Client: The target is a galectin domain-containing protein from Bacteroidota. The site mixes acidic and other polar side chains with aromatic and aliphatic ones, so how can a binder cover the greasy parts without stranding the charges?

Target sequence: MIEGEKYTEDVKTYFNYLITEFGFRMSNEKIRCNAFYDLQYSDGNRIVSVSYENIEDYLQVIVYMLQNGKLPDYDDKTKTLHLNRLNAQVMSIIDRNEIGLNNEFIVKFNPKLEIEKQWLKSAKELRLCLKHFKEIQ

Starting minibinder: NSEYGEPVFIREEDGYKVYELRAKSGIVRHIPVKEDPDNKLSDEEKERLKKVMIKLLEIGDKNNMPKEMTVYLDVKGKRVDVIVRKIN

Predicted structure:
Amino acid sequence: MIEGEKYTEDVKTYFNYLITEFGFRMSNEKIRCNAFYDLQYSDGNRIVSVSYENIEDYLQVIVYMLQNGKLPDYDDKTKTLHLNRLNAQVMSIIDRNEIGLNNEFIVKFNPKLEIEKQWLKSAKELRLCLKHFKEIQ
Amino acid sequence: NSEYGEPVFIREEDGYKVYELRAKSGIVRHIPVKEDPDNKLSDEEKERLKKVMIKLLEIGDKNNMPKEMTVYLDVKGKRVDVIVRKIN
């Protein structure tokens, strides 16, 4: 069971590059008891949703491509972009040396829990996907 | 050791499927669940959702849950909106 304050602190730390490197800002924060958490970042054209649920211990990272300021349907395969799919796309085109350099991202942090290591891994993967976002869209 | 028995579908209301869960204490909980009408859940996915409903109520009961909250789940690429209400 991960408390909402811990989740919020970790995600804001690991995903701060959304603000400092990619021009996003925090646009929404949902804390639903100790069951579900969602932190959202927007750059005006996209929303990055970082959500976690304590029911099955599932982290989900999604990039929504806004259409006239509106969220696409959840199952829209061209506008609702799940991290695992984005990561597969970037890995098909990326230089191996860049993967190594991006792995250095995680050495800045010292996660203690296995779930925190999974969150940090997702942050690392998304960072590389965002660097190449135009190429994989 | 779950406090709640298996969720039972009891009605549809305003586009939600309402499930009833009965605690061993006799307390009754209703959970409205919104499924995407164009992405119907399989039997396996429905059984998983029932287990999620039980665990969600257990978490809510232990953590001073508000009278109502909504949780958004991904079930094999399908969005499921689960509303938990404290209704007796």

Consultant: Comparing variants offers clues. All structures here come from models, and their effects on binding are computed, not measured. Each step is judged against the parent sequence, the best design so far.

Client: What does the binder replacement p.Leu73Val do?

Consultant: The modelled interface deteriorates sharply. Leu73, on the binder's fourth strand, only grazes target Glu53 and Ile55, yet the valine variant cannot be placed reliably. Such light contacts do not explain the loss.

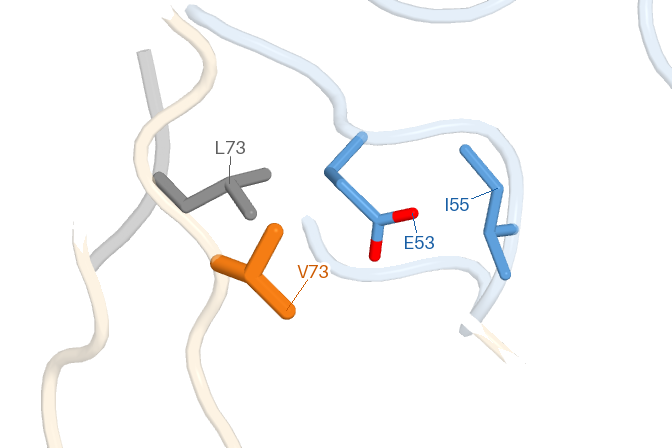
Binder p.Leu73Val, with the old side chain gray, the new one orange, and target Glu53 and Ile55 blue. Only one of the repeated predictions is pictured each time, with dashes for its possible hydrogen bonds; the text counts only contacts that most of the models share.

Client: And p.Asp36Gln/p.Asn63Met?

Consultant: The pair is predicted to be very harmful, leaving no dependable binding mode. Glutamine removes a loop charge near target Asp75, but methionine cannot reproduce the hydrogen bond from Asn63, on the first helix, to target Asn34. That may outweigh any relief from repulsion.

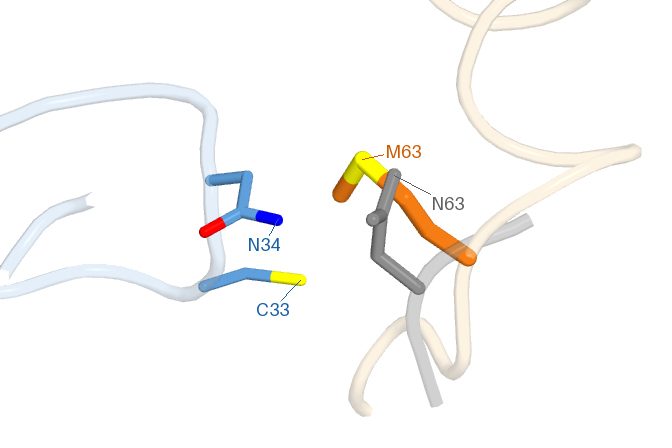
Binder p.Asn63Met beside target Cys33 and Asn34.

Client: What about p.Arg48Asn/p.Thr70Tyr?

Consultant: This is predicted to be deleterious, and the placement becomes uncertain. In the parent sequence, helical Arg48 forms a salt bridge with target Glu56, while the strand backbone at Thr70 hydrogen-bonds to target Arg32. Disturbing either could be responsible.

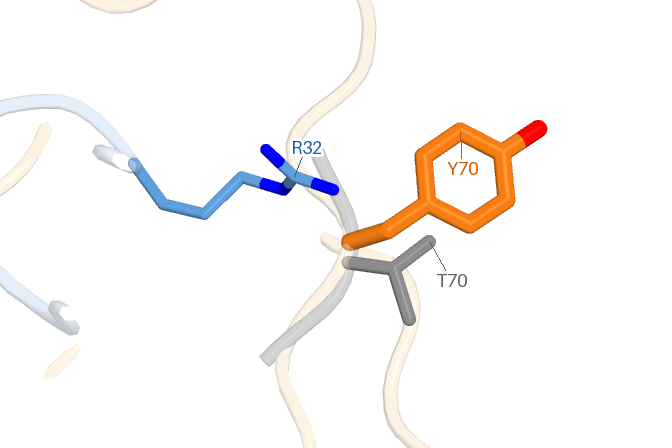
Binder p.Thr70Tyr, overlaid on the parent's pose near target Arg32.

Client: How does p.Ile59Gln/p.Gly77Ile fare?

Consultant: The modelled interface deteriorates greatly, with no trustworthy arrangement. The helix's Ile59 rests against target Met1, Asn34 and Ala35, and loop Gly77 skims target Tyr74 and Asp75. Glutamine may be too polar there, or isoleucine may strain the loop.

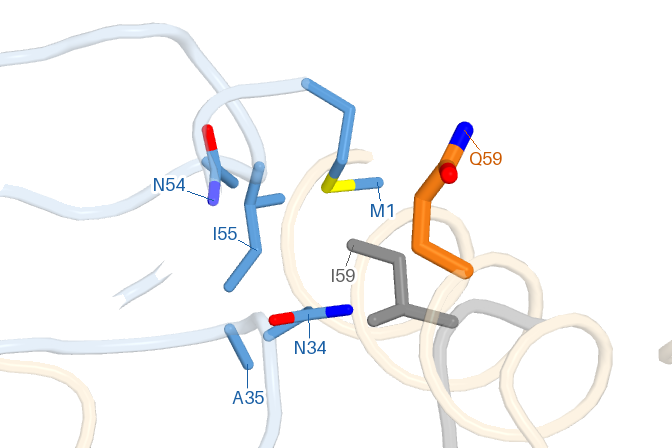
Binder p.Ile59Gln, overlaid on the parent's pose among target Met1, Asn34, Ala35 and Ile55.

Client: Take p.Arg48Tyr/p.Met65Gln.

Consultant: It is predicted to be strongly deleterious, and the docking is unresolved. Tyrosine lacks the charge to pair with target Glu56. Loop Met65 only brushes target Cys33, so the salt bridge seems the likelier cause, though neither replacement is isolated.

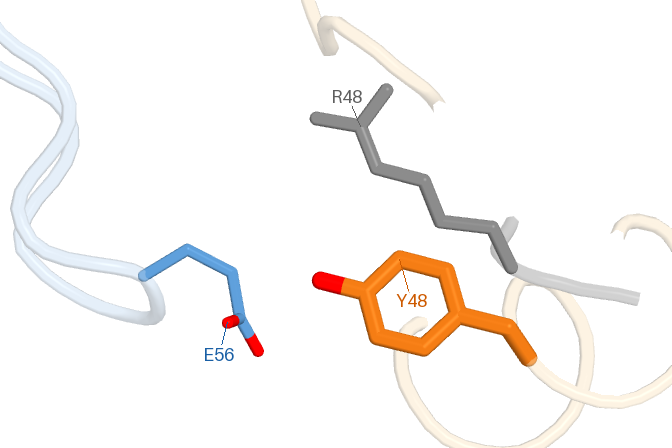
Binder p.Arg48Tyr near target Glu56.

Client: What comes of p.Ile59Met/p.Asn63Lys?

Consultant: The step is predicted to be harmful, without a reliable pose. Both original helix residues contact target Asn34, and longer, more flexible side chains may fit around it less well.

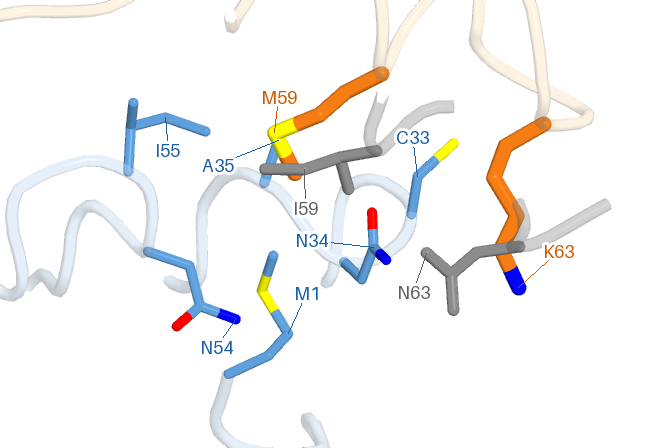
Binder p.Ile59Met/p.Asn63Lys with target Met1, Cys33, Asn34, Ala35 and Ile55.

Client: And p.Lys40Glu/p.Thr70Glu?

Consultant: The modelled interface improves greatly, and both replacements enter the parent sequence. Loop position 40 has no lasting target contact before or after, and Glu70 keeps the backbone hydrogen bond to target Arg32. Attraction toward that arginine might help, but the contacts do not account for the gain.

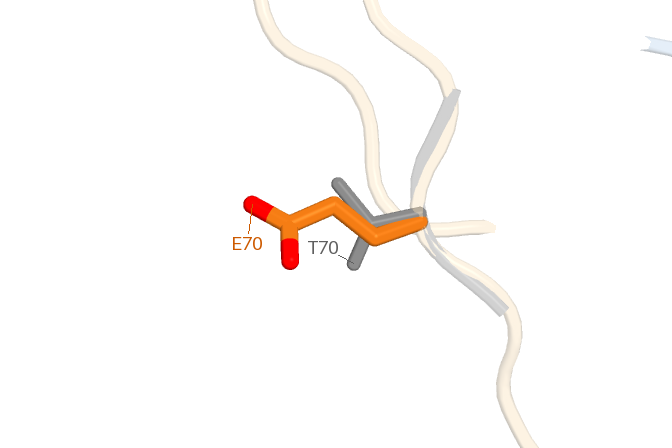
Binder p.Thr70Glu, with no target residue near enough to draw.

Client: What does p.Asp74Phe do?

Consultant: It is predicted to be beneficial and is carried forward. On the fourth strand, Asp74 hydrogen-bonds to target Gln60 and Tyr74, whereas phenylalanine lies against target Glu53, Tyr58 and Gln60. The ring plausibly covers more surface while removing a charge from an acidic neighbourhood. Binder Asp38 also gains a salt bridge to target Lys77, and binder Leu73 settles against target Glu53.

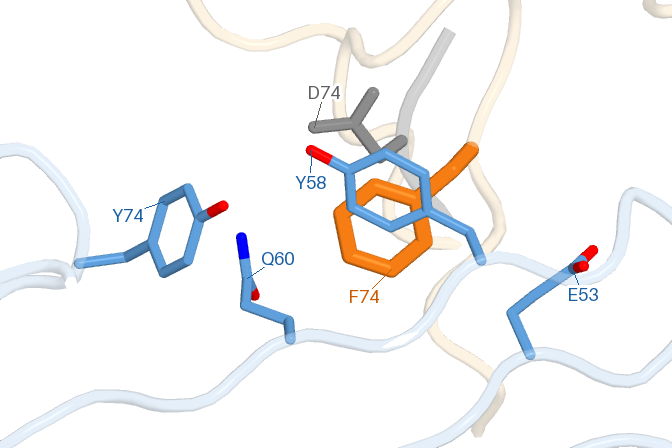
Binder p.Asp74Phe among target Glu53, Tyr58, Gln60 and Tyr74, with the old binder overlaid on the new pose.

Client: How about p.Arg48Asn/p.Phe74His?

Consultant: The modelled interface deteriorates severely. Asn48 gives up the salt bridge to target Glu56, and the smaller, more polar histidine keeps only target Tyr58 among the ring's partners. Both losses may contribute.

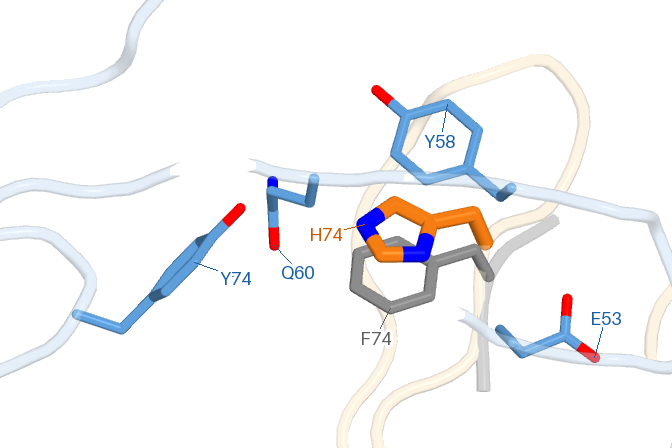
Binder p.Phe74His with target Glu53, Tyr58, Gln60 and Tyr74.

Client: And p.Asp36Ser/p.Phe74Ala?

Consultant: Together they are predicted to be highly deleterious. Serine removes the like charge beside target Asp75, but alanine, while still touching target Tyr58, loses Glu53 and Gln60, probably through lack of reach. Binder Asn63 and Val71 also lose their packing against target Asn34 and Phe36, respectively.

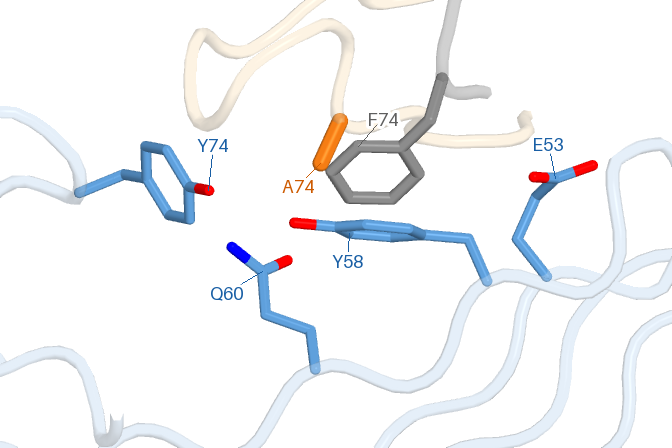
Binder p.Phe74Ala facing target Glu53, Tyr58, Gln60 and Tyr74.

Client: What happens with p.Lys55Met/p.Leu73Val?

Consultant: This step is predicted to be very harmful. Helix position 55 still meets target Ile55, and Val73 still meets target Glu53, but binder Asn63 loses its hydrogen bond and packing with target Asn34. Since Val73 fares badly alone in the starting design, it is the stronger suspect.

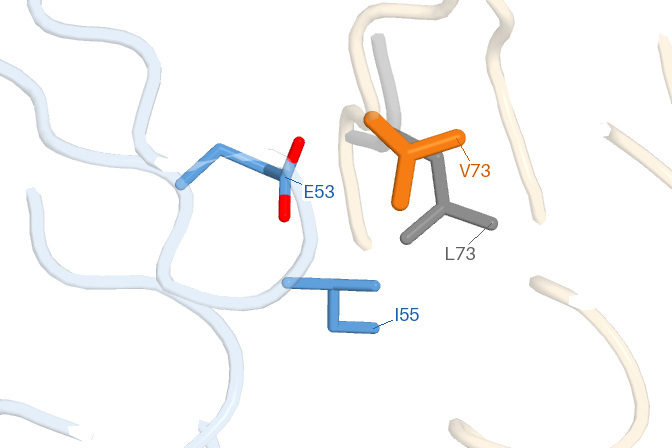
Binder p.Leu73Val beside target Glu53 and Ile55.

Client: Consider p.Arg48Asn/p.Arg79Ala.

Consultant: The modelled interface deteriorates drastically, and no convincing pose emerges. Arg48 pairs with target Glu56, and Arg79, on the fifth strand, leans on target Tyr74. Shorter, uncharged side chains presumably supply neither interaction.

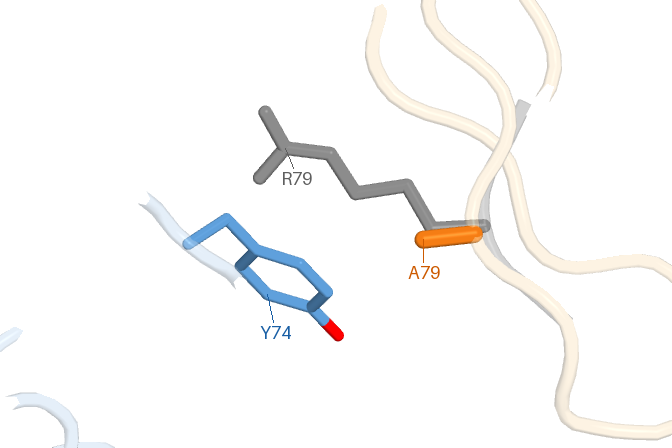
Binder p.Arg79Ala, overlaid on the parent's pose near target Tyr74.

Client: What about p.Glu70Ser alone?

Consultant: It is predicted to be strongly deleterious. The backbone hydrogen bond to target Arg32 fades to a glancing contact, although binder Val71 now rests against that arginine. The glutamate side chain therefore seems to matter, perhaps by positioning the strand electrostatically in a way that uncharged serine, threonine and tyrosine cannot.

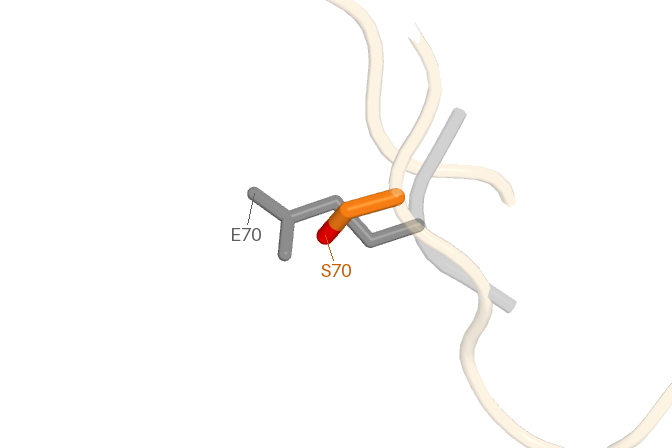
Binder p.Glu70Ser, with no target residue within drawing distance.

Client: And p.Phe74Ile?

Consultant: The modelled interface deteriorates greatly. Isoleucine retains target Glu53 and Tyr58 but misses Gln60, and binder Asn63 stops packing against target Asn34. A new hydrogen bond from binder Tyr72 to target Ser51 and less like-charge crowding at target Asp75 do not compensate. This suggests that the flat ring matters beyond its greasiness.

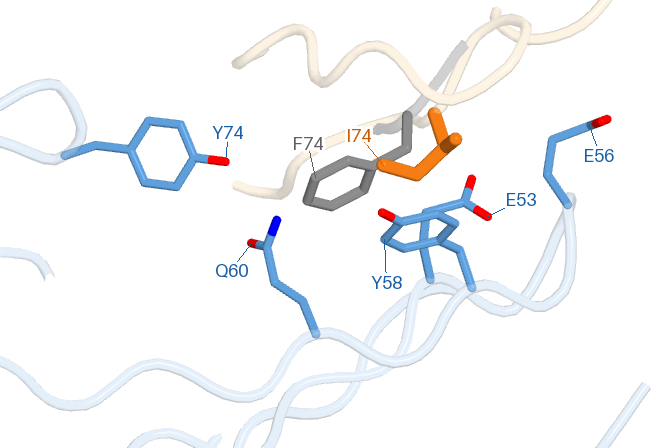
Binder p.Phe74Ile among target Glu53, Glu56, Tyr58, Gln60 and Tyr74.

Client: How does p.Arg48Tyr/p.Phe74Ser compare?

Consultant: It is predicted to be severely harmful, with the binder's position in doubt. The likely cost is losing both the charge facing target Glu56 and the ring covering target Glu53, Tyr58 and Gln60.

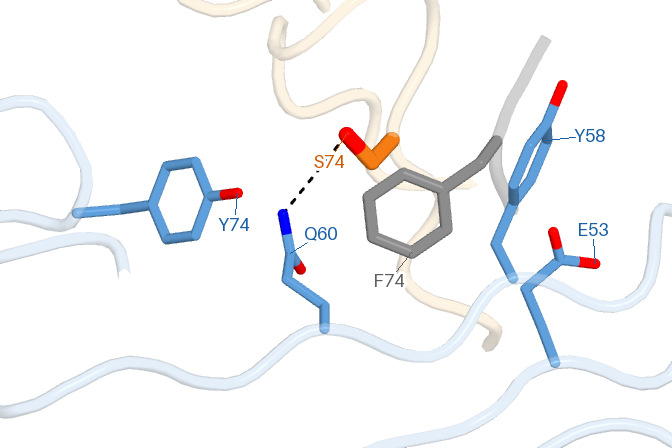
Binder p.Phe74Ser near target Glu53, Tyr58, Gln60 and Tyr74.

Client: What of p.Asp36Ser/p.Tyr72Val?

Consultant: The pair is predicted to be helpful and joins the parent sequence. Ser36 hydrogen-bonds to target Asp75, where aspartate presents a like charge. Strand residue Val72 keeps tyrosine's contact with target Phe36, though binder Val71 loses its own, and the bridge from binder Asp38 to target Lys77 disappears. Trading repulsion for a hydrogen bond is a plausible benefit, but the replacements' contributions cannot be separated.

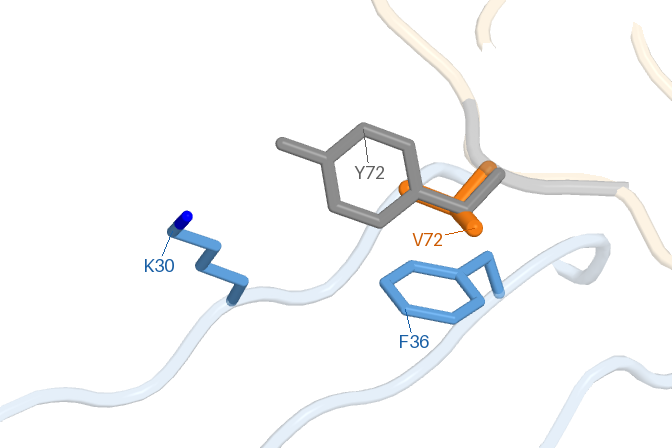
Binder p.Tyr72Val with target Lys30 and Phe36.

Client: And p.Val52His?

Consultant: It is predicted to be neutral, so valine stays. Both side chains reach from the helix to target Ile55 and Glu56, and histidine adds a hydrogen bond to Glu56. Binder Asp38 regains target Lys77, and the Phe74 backbone bonds to target Glu53, but binder Leu56 parts from target Ile55. These changes may cancel.

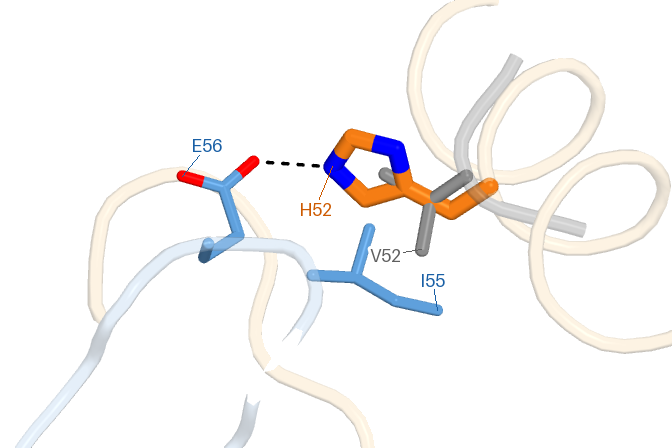
Binder p.Val52His beside target Ile55 and Glu56.

Client: What does p.Met65Arg do?

Consultant: The modelled interface deteriorates. Arginine presses against target Cys33, which methionine hardly reaches, but binder Asn63 loses its hydrogen bond and packing with target Asn34. The new loop contact may displace a more useful one.

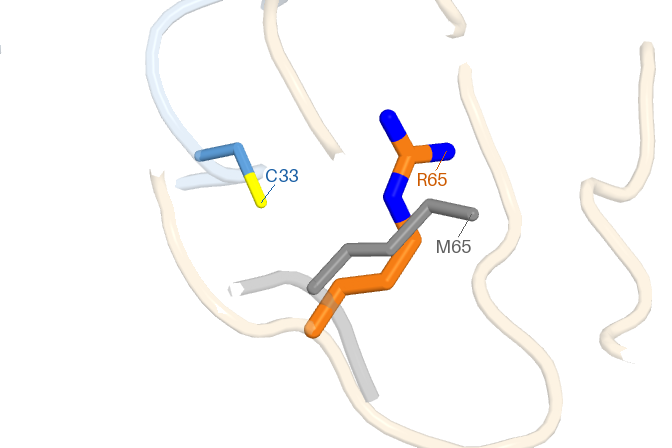
Binder p.Met65Arg next to target Cys33.

Client: Which design comes out best overall?

Consultant: The one carrying p.Asp36Ser/p.Lys40Glu/p.Thr70Glu/p.Tyr72Val/p.Asp74Phe. Its interface is confidently modelled and improves greatly on the start.

Its sequence: NSEYGEPVFIREEDGYKVYELRAKSGIVRHIPVKESPDNELSDEEKERLKKVMIKLLEIGDKNNMPKEMEVVLFVKGKRVDVIVRKIN

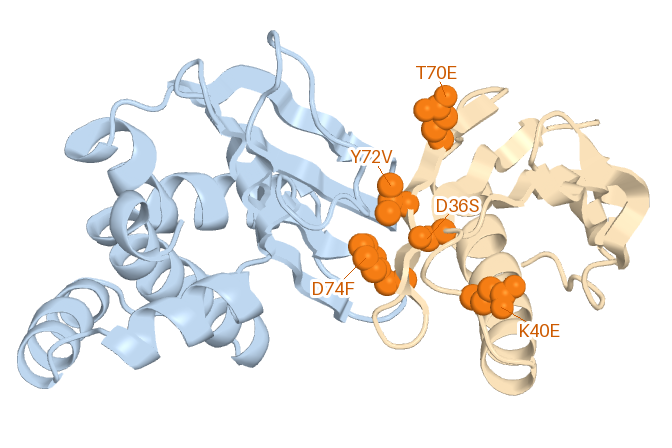
The final complex, with the target pale blue, the binder pale orange and side chains that differ from the start as orange spheres.

Client: So what does this target want from a binder?

Consultant: The predictions most clearly favor two residues on the fourth strand: Glu70, whose backbone bonds to target Arg32, and aromatic Phe74, against target Glu53, Tyr58 and Gln60. Between them, leucine is preferred to valine at 73, while valine suffices at 72 against target Phe36.

Evidence from paired replacements is less certain. On the helix it favors positive Arg48 opposite target Glu56, hydrophobic Ile59 against target Met1, Asn34, Ala35 and Ile55, and the Asn63 amide at target Asn34. It also supports Arg79 against target Tyr74 and a small, uncharged hydrogen-bond donor at binder position 36, facing target Asp75. Binder position 52 accepts valine or histidine.

The predictions argue against serine at 70, smaller or nonaromatic substitutes for Phe74, and new contacts gained at the expense of Asn63's hold on target Asn34.